Engineer: The target is L-rhamnose mutarotase from Rhodobacterales.

Target sequence: MIRRAWAMQLKPGCEAAYKAAHDAIWPEMLALMQQSGVMRFDIFRHGLTLFAVQDRIGAPPDAPPDPVMRRWWAHMAPLMETHPDNRPIQTELDLMFRFDASTKDKPHDHSQF

Starting minibinder sequence: MTIEERVEEFREEFRETVKELKKYLKDNGVDPKEAKKIVNGRKKYFKRMEAYLIEYLKENPKDPDPIHHHIFKYNF

Modelled complex:
């Protein structure tokens, strides 16, 4: 299981629209996440800063993004800070502490990408 | 590196992610029928991504290492 955490930035006044877009997330985006190996994906907000935590089985493919992903980026780009290709600007977060009370031990729990 | 070599690197990545997925499903006691469906979904996804990679490489033939945008590894 690979864990990744990162920060993203909303534009002022876009908090409610960002939440609404995810409440109405496209079924094809859900399918894409599942097929790609995303097991858990949480996005938190404080002010205009978003904090994402994602757990995956297997690394993301080293290939151009799926067209559905490109459309999702374009849909969300007006609400947030993005690269010129509409991908959200992502600032990696370092893991500082983890506790897992699970009875099923996994050998290597690295959050690095 | 050639287009063929780059595509082979991607196929190695695909084989590794399928191995990781199978190990995870086994270690967590997932029903074999459901595990097969999950693995087949990952395989179909990677076959689509391979096709997108091949298309990109043909359109950008002078780029021997055409994409090391972090975006390919962090596309969600």
């Amino acid at each position: 299981m690979i864990r990744r955490a990162w920060a993203m930035q909303l534009k002022p006044g876009c908090e409610a629209a960002y939440k609404a877009a995810h409440d109405a997330i496209w079924p094809e985006m859900l399918a894409l996440m599942q097929q790609s190996g995303v097991m858990r994906f949480d996005i938190f907000r404080h002010g205009l800063t978003l904090f994402a935590v994602q757990d995956r089985i297997g690394a993301p493919p080293d290939a151009p993004p799926d067209p559905v992903m490109r459309r999702w980026w374009a849909h969300m780009a007006p609400l947030m800070e993005t690269h010129p290709d509409n991908r959200p600007i992502q600032t990696e977060l370092d893991l500082m502490f983890r506790f897992d009370a699970s009875t099923k031990d996994k050998p290597h729990d690295h959050s690095q990408f | 590196m050639t287009i063929e070599e780059r595509v082979e690197e991607f196929r190695e990545e695909f084989r590794e992610t399928v191995k990781e997925l199978k190990k995870y499903l086994k270690d967590n006691g997932v029903d074999p029928k459901e595990a097969k469906k999950i693995v087949n979904g990952r395989k179909k996804y990677f076959k689509r991504m391979e096709a997108y990679l091949i298309e990109y490489l043909k359109e950008n033939p002078k780029d021997p290492d055409p994409i090391h945008h972090h975006i390919f590894k962090y596309n969600f």

Analyst: All structures and binding effects here are computed predictions, and experiments could show something different.

Engineer: What happens with Arg42→Glu and Phe76→Val? Binder Arg42, in helix 2, hydrogen-bonds to the target backbone at Gln35 and Ile57, while Phe76, ending the tail, lies against target Met29, Leu32, Met33 and Met69.

Analyst: This mutant is predicted to bind far worse, so the starting design remains the baseline. It has no reliable bound arrangement to inspect. An acid may be unwelcome near those backbone carbonyls, but the two substitutions cannot be separated.

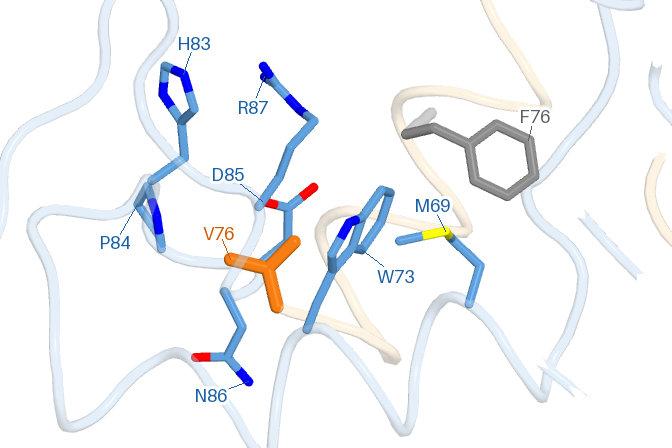
Phe76→Val, overlaid on the starting pose near target Met69, Trp73 and Arg87, with the old side chain gray, the new one orange and target residues blue. Here and below, any dashes link polar atoms that lie close in one sampled model; a bond that most other predictions lack is treated as absent in the text.

Engineer: What about Glu13→Asp and Asn28→Asp in helix 1? Glu13 touches target Pro61 and hydrogen-bonds to the Asp62 backbone; Asn28 has no lasting contact.

Analyst: Predicted binding is about the same, and the baseline stays. Neither aspartate holds on to the target, which suggests that the Glu13 contacts are dispensable.

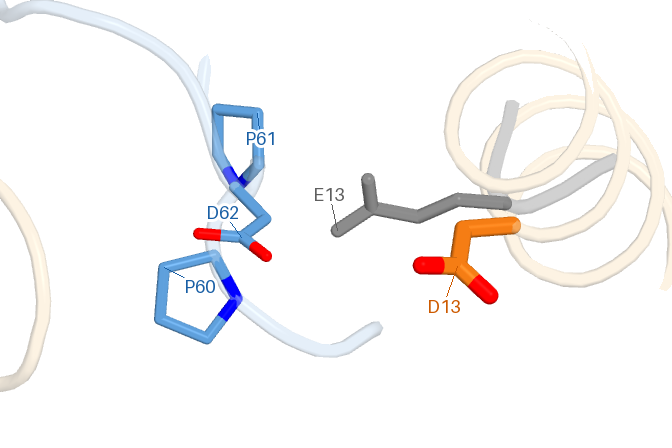
Glu13→Asp beside target Pro60, Pro61 and Asp62.

Engineer: And Ile38→Leu with Arg42→Met, in helix 2? Ile38 has no regular partner, whereas Arg42 has its backbone hydrogen bonds and rests on target Ser36.

Analyst: The pair is predicted to boost binding, and this mutant becomes the baseline. Leu38 reaches target Gln34, while Met42 only grazes Gln35, Ser36 and Gly37. Binder Thr17 also gains target Ile57, though some contacts with Pro61 and Asp62 go. Leucine branches farther from the backbone than isoleucine, which may help it reach, but either substitution could be responsible.

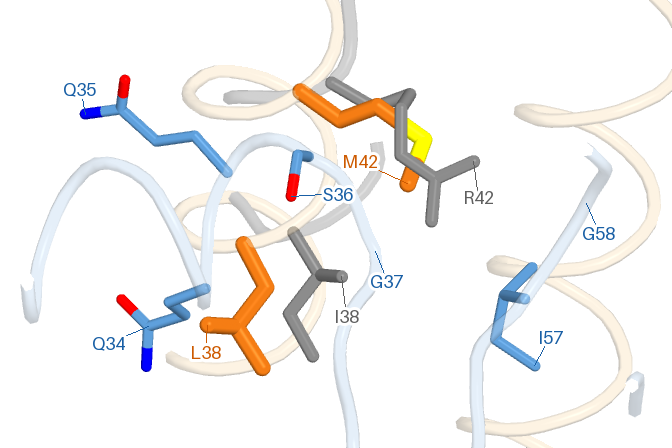
Arg42→Met and Ile38→Leu near target Gln34, Gln35, Ser36 and Gly37.

Engineer: How do Phe14→Gln and Leu21→Tyr fare in helix 1? Phe14 makes no consistent contact, and Leu21 leans on target Ile57.

Analyst: This is a better predicted binder, so both substitutions join Leu38 and Met42 in the baseline. Gln14 meets target Pro61, and Tyr21 spans target Met39 and Ile57. Binder Tyr52 also gains a hydrogen bond to target Asp66. The ring at 21 plausibly covers the hydrophobic patch more fully, although Gln14 may contribute too.

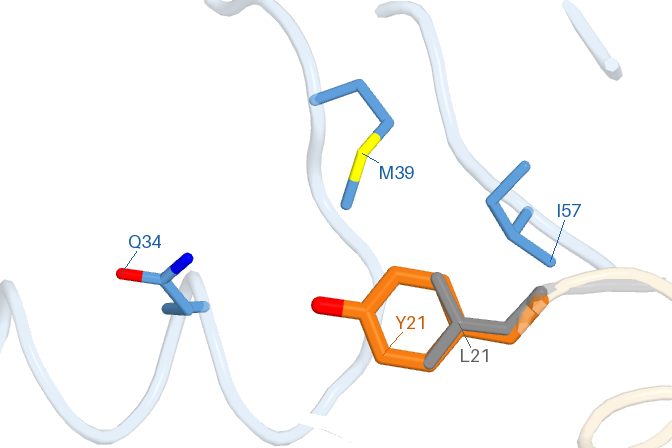
Leu21→Tyr with target Gln34, Met39 and Ile57.

Engineer: In the tail, what do Tyr74→Phe and Phe76→Met do? Tyr74 touches target Arg4. In this baseline, Phe76 sits among target Met8, His22, Phe41, Met80 and Pro88.

Analyst: They leave predicted binding essentially unchanged and are not kept. Phe74 moves onto target Met29, Leu32 and Met33, while Met76 contacts a patch including Ile25, Phe41 and Trp72. The tail seems able to trade one hydrophobic resting place for another.

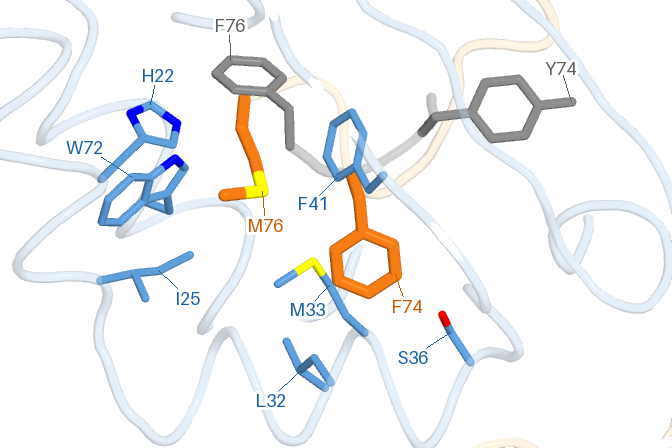
Phe76→Met and Tyr74→Phe among target His22, Leu32, Met33, Phe41 and Trp72.

Engineer: What of Gln14→Lys and Asn75→Pro? Gln14 touches target Pro61, and Asn75, in the tail, touches target Met69.

Analyst: There is little predicted difference, so the baseline holds. Lys14 loses its footing on the target, and Pro75 settles against target Trp73. The contact at 14 may be minor, or the tail may compensate.

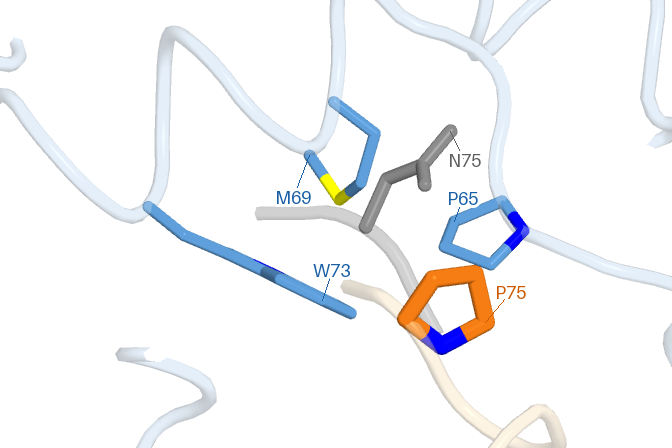
Asn75→Pro near target Pro65, Met69 and Trp73, with the old binder overlaid on the new pose.

Engineer: Take Gly41→Leu and Tyr52→Val in helix 2. Gly41 brushes target Gln35, while Tyr52 covers target Pro64, Asp66 and Pro67 and hydrogen-bonds to Asp66.

Analyst: That mutant is predicted to bind worse and is set aside. Val52 retains only Pro64. Leu41 still just brushes Gln35, and binder Arg48 loses its hydrogen bond to that residue. Valine probably lacks the reach and polar tip to serve this target loop, though bulk at 41 could also cost something.

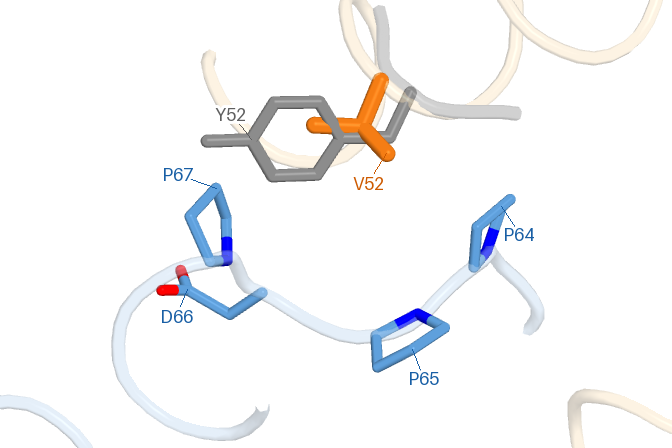
Tyr52→Val beside target Pro64, Pro65, Asp66 and Pro67.

Engineer: How about Tyr24→Trp and Arg48→Lys? Tyr24, in helix 1, covers target Met1, Met39 and Ile57. Arg48, in helix 2, hydrogen-bonds to target Gln35 and forms a salt bridge with Asp66.

Analyst: The prediction is level with the baseline, which stays. Trp24 covers the same patch, and Lys48 keeps the salt bridge without the Gln35 bond. Preserving an aromatic face and a positive charge appears sufficient.

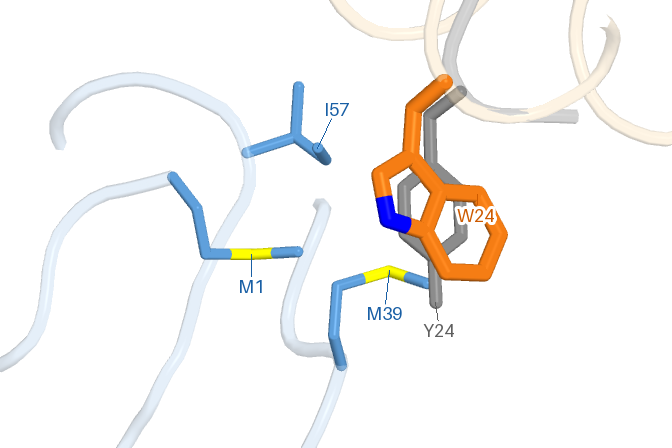
Tyr24→Trp against target Met1, Met39 and Ile57.

Engineer: And Lys73→Arg with Asn75→Leu in the tail? Lys73 skims target Gln90, and Asn75 rests on target Met69.

Analyst: Predicted binding hardly moves, and neither is carried forward. Arg73 forms a salt bridge with target Asp62 and a hydrogen bond to the Pro60 backbone, while Leu75 meets target Pro65, Trp73 and Arg87. The contacts do not explain why no gain follows.

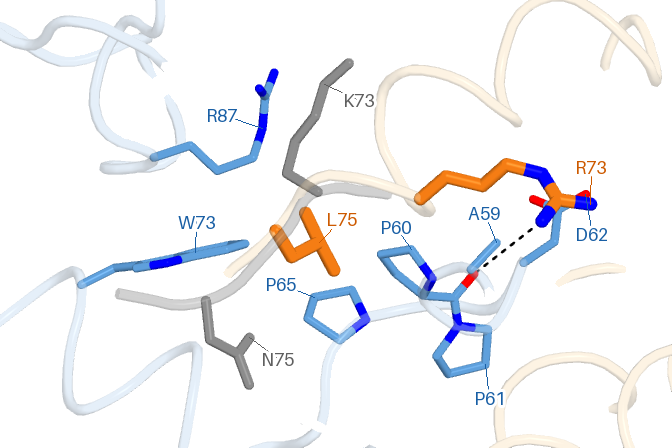
Asn75→Leu and Lys73→Arg near target Pro60, Asp62, Trp73 and Arg87, with the old binder overlaid on the new pose.

Engineer: What follows from Phe10→His and Ile71→Lys? Phe10, in helix 1, lies along target Pro61, Asp62 and Ala63. Ile71, in the tail, grazes target Arg87.

Analyst: The mutant is predicted to bind about as well, leaving the baseline in place. His10 makes only faint contact, while the binder backbone at 71 and 72 hydrogen-bonds to target Asp62. Close packing at 10 may not be essential.

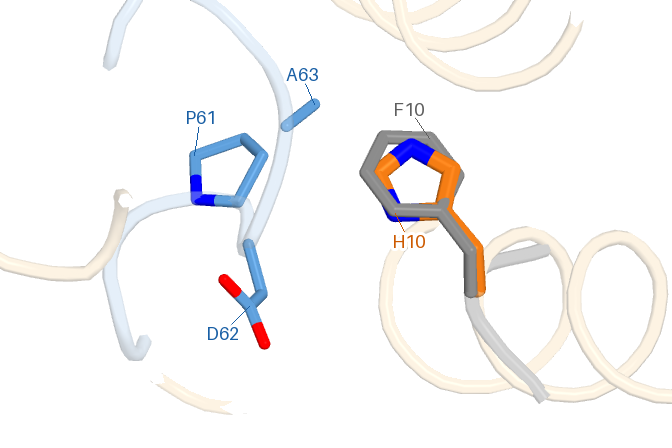
Phe10→His beside target Pro61, Asp62 and Ala63.

Engineer: Suppose Tyr52→Val comes with Tyr56→Ile. Both helix 2 tyrosines touch target Pro64, and Tyr52 also engages Asp66 and Pro67.

Analyst: That is predicted to diminish binding sharply, so the baseline stands. Both new residues still touch Pro64, but position 52 loses its other partners. Binder Met49 also leaves target Pro61, and Leu53 leaves Pro64. Short, beta-branched side chains probably fit this loop poorly and favor the helix less. Both Val52 mutants lose ground, though neither isolates that substitution.

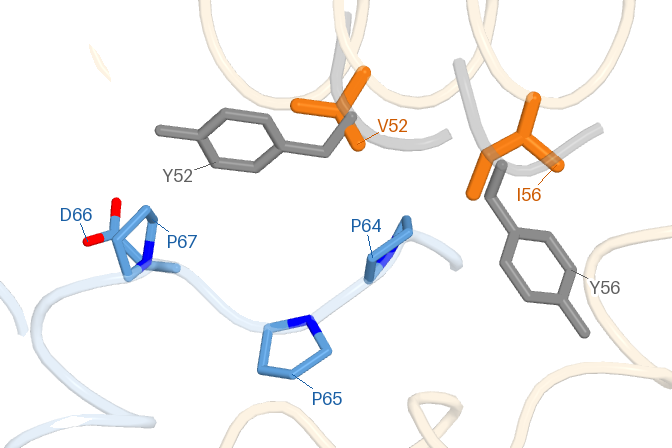
Tyr52→Val and Tyr56→Ile along target Pro64, Pro65, Asp66 and Pro67.

Engineer: What about Tyr24→Ile and Leu53→Ala? Tyr24 spans target Met1, Met39 and Ile57, and Leu53, in helix 2, touches target Ala63 and Pro64.

Analyst: The result is a poorer predicted binder, which is not kept. Ile24 holds only Ile57, and Ala53 only Ala63. Hydrogen bonds from binder Arg6 and Tyr52 also disappear. Reduced hydrophobic coverage is a likely cause, at either site or both.

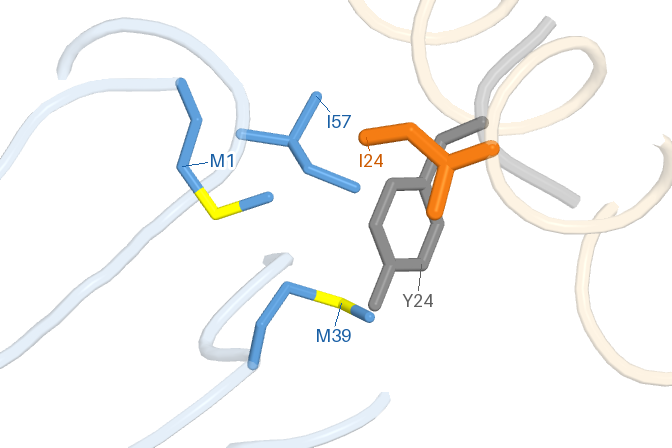
Tyr24→Ile with target Met1, Met39 and Ile57.

Engineer: How do Met49→Asn and Asn75→Ile compare? Met49, in helix 2, touches target Pro61, Ala63 and Pro65, and Asn75 touches target Met69.

Analyst: Predicted binding is similar, so the baseline is retained. Asn49 keeps only Pro61, and Ile75 stays on Met69. Methionine's broader contact seems to add little.

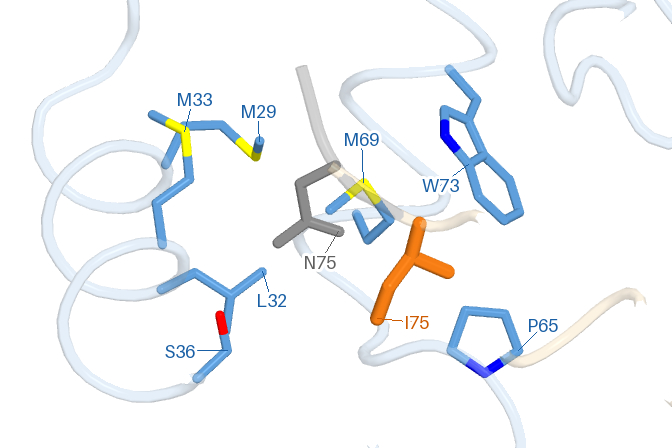
Asn75→Ile near target Pro65, Met69 and Trp73.

Engineer: And Met49→Ala with Phe72→Leu? Phe72, in the tail, lies on target Ala63, Pro64 and Pro65, the same loop that Met49 touches.

Analyst: No clear change in binding is predicted, and neither is adopted. Ala49 scarcely reaches target Pro61 and Ala63, and Leu72 has no persistent contact. Evidently a residue can sit in the modelled interface without being needed there.

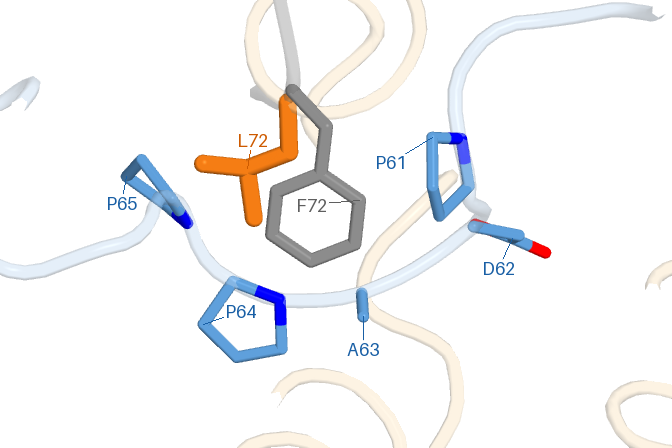
Phe72→Leu beside the target loop from Pro61 to Pro65.

Engineer: What if Met49→Gln is paired with Pro64→His? Met49 has those same loop contacts, while the binder's own Pro64, in a loop, has no steady partner.

Analyst: This is a comparable predicted binder, and the baseline remains. Gln49 lightly touches target Pro61, Ala63, Pro64 and Asp66, and binder His64 stays unengaged. The hydrogen bond from Tyr52 to target Asp66 disappears too, suggesting that this bond alone is not decisive.

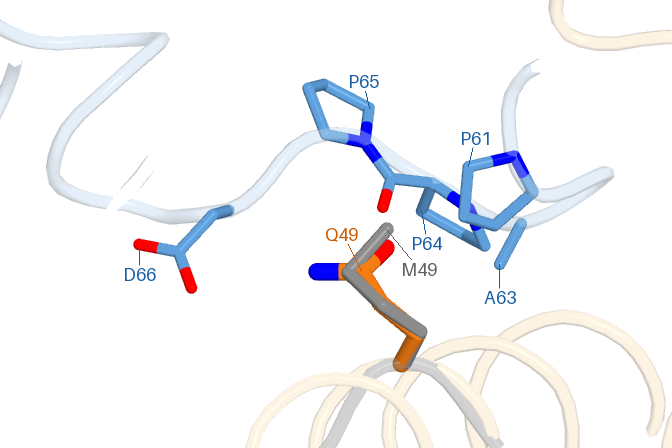
Met49→Gln near target Pro61, Ala63, Pro64 and Asp66.

Engineer: How does Phe10→His do with Lys44→Asp? Phe10 lines target Pro61 through Ala63, and Lys44, in helix 2, makes no regular contact.

Analyst: Binding is predicted to stay much the same, so nothing is carried forward. His10 skims target Pro61 and Ala63, and Asp44 finds no partner. The charge reversal is probably tolerated because it lies outside the interface.

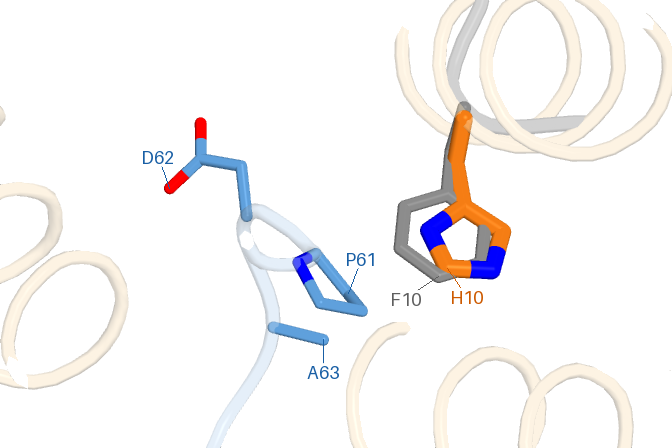
Phe10→His with target Pro61, Asp62 and Ala63.

Engineer: What do Phe72→Trp and Asn75→Ala give? Phe72 covers target Ala63 through Pro65, and Asn75 meets target Met69.

Analyst: They are roughly neutral for predicted binding, and the baseline is unchanged. Binder Trp72 extends to target Asp62, while the Ala75 backbone hydrogen-bonds to target Trp73. With leucine also tolerated, size at 72 appears to matter little.

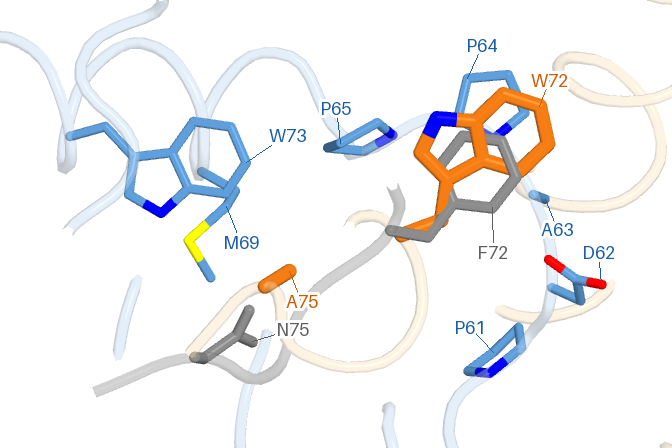
Phe72→Trp and Asn75→Ala near target Asp62, Pro64, Met69 and Trp73.

Engineer: And Gly41→Thr with Met42→Tyr in helix 2? Both old residues brush target Gln35, and Met42 also grazes Ser36 and Gly37.

Analyst: This mutant is predicted to bind much worse and is dropped. Thr41 presses on target Gln35, and Tyr42 on Ser36 and Gly37. Meanwhile, binder Thr17, Tyr21 and Leu38 lose target Ile57, Met39 and Gln34, respectively. Added bulk at either position may wedge the neighboring surfaces apart.

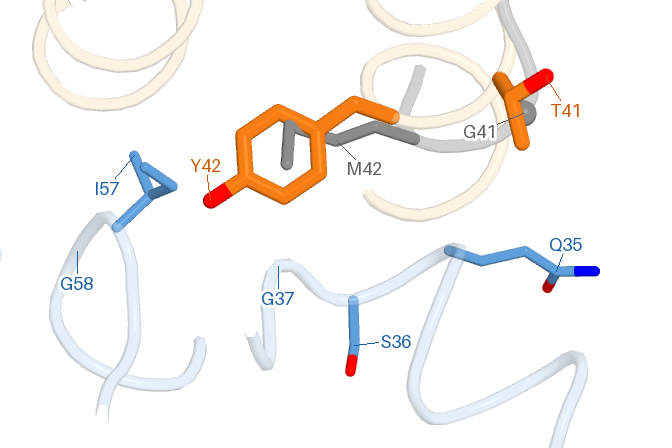
Met42→Tyr and Gly41→Thr beside target Gln35, Ser36, Gly37 and Ile57.

Engineer: What happens with Tyr52→Arg and Phe76→Gln? Tyr52 engages target Pro64, Asp66 and Pro67, and Phe76 sits in the patch around target His22 and Phe41.

Analyst: Predicted binding is about equal to that of the baseline, which stays. Arg52 hydrogen-bonds to the target backbone at Pro64 and Pro65 and touches Pro67, though it nears the like-charged target Arg70. Gln76 touches only target Met69. A long side chain with a polar end may stand in for tyrosine at 52, and the terminal ring seems dispensable.

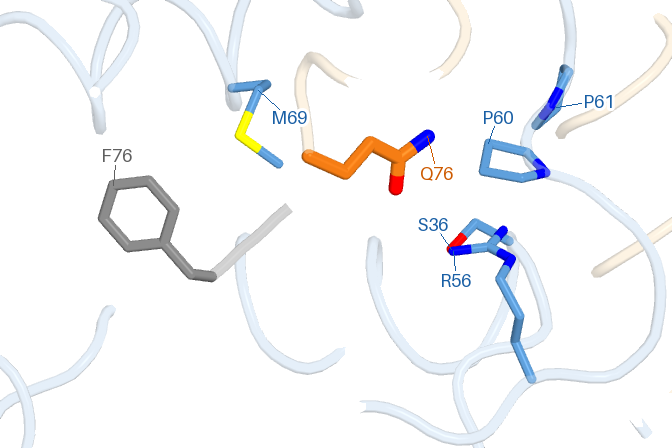
Phe76→Gln near target Ser36, Pro61 and Met69, with the old binder overlaid on the new pose.

Engineer: Which design comes out best overall?

Analyst: The one carrying Phe14→Gln, Leu21→Tyr, Ile38→Leu and Arg42→Met. It is predicted to bind far better than the start, with a confidently modelled interface.

Final sequence: MTIEERVEEFREEQRETVKEYKKYLKDNGVDPKEAKKLVNGMKKYFKRMEAYLIEYLKENPKDPDPIHHHIFKYNF

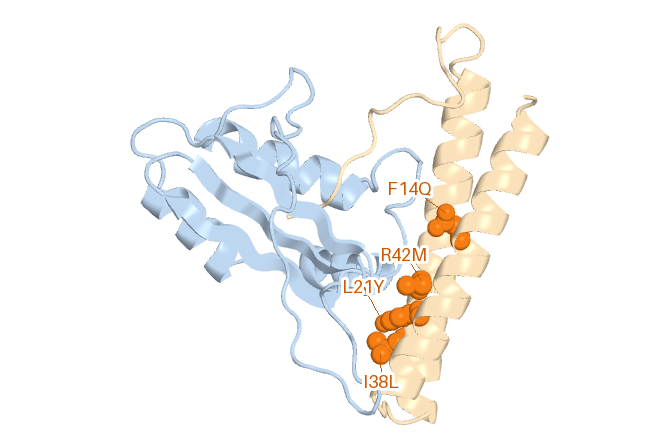
The whole final complex, with the target pale blue, the binder pale orange and side chains that differ from the start as orange spheres.

Engineer: So what does this target want from a binder?

Analyst: The predictions favor broad coverage of two areas, though the substitutions come in pairs, so individual roles are inferred. On helix 1, they favor aromatic faces over target Met1, Met39 and Ile57: tyrosine at 21, and tyrosine or tryptophan at 24. On helix 2, they favor reach across the target loop from Pro64 to Pro67: tyrosine or arginine at 52, with Leu53 and Tyr56 retained and a positive residue at 48 facing target Asp66.

Near target Gln34 through Gly37, the favored combination is leucine at 38, glycine at 41 and flexible methionine at 42. Binder Arg6 and Tyr45 also contact the target, but their importance is untested. Positions 10 and 49 and the tail from 71 to 76 accept varied side chains, and extra tail contacts bring no clear predicted gain.

The predictions argue against added bulk at 41 and 42, glutamate at 42 together with valine at 76, short branched residues at 52 and 56, and trimming 24 and 53 together.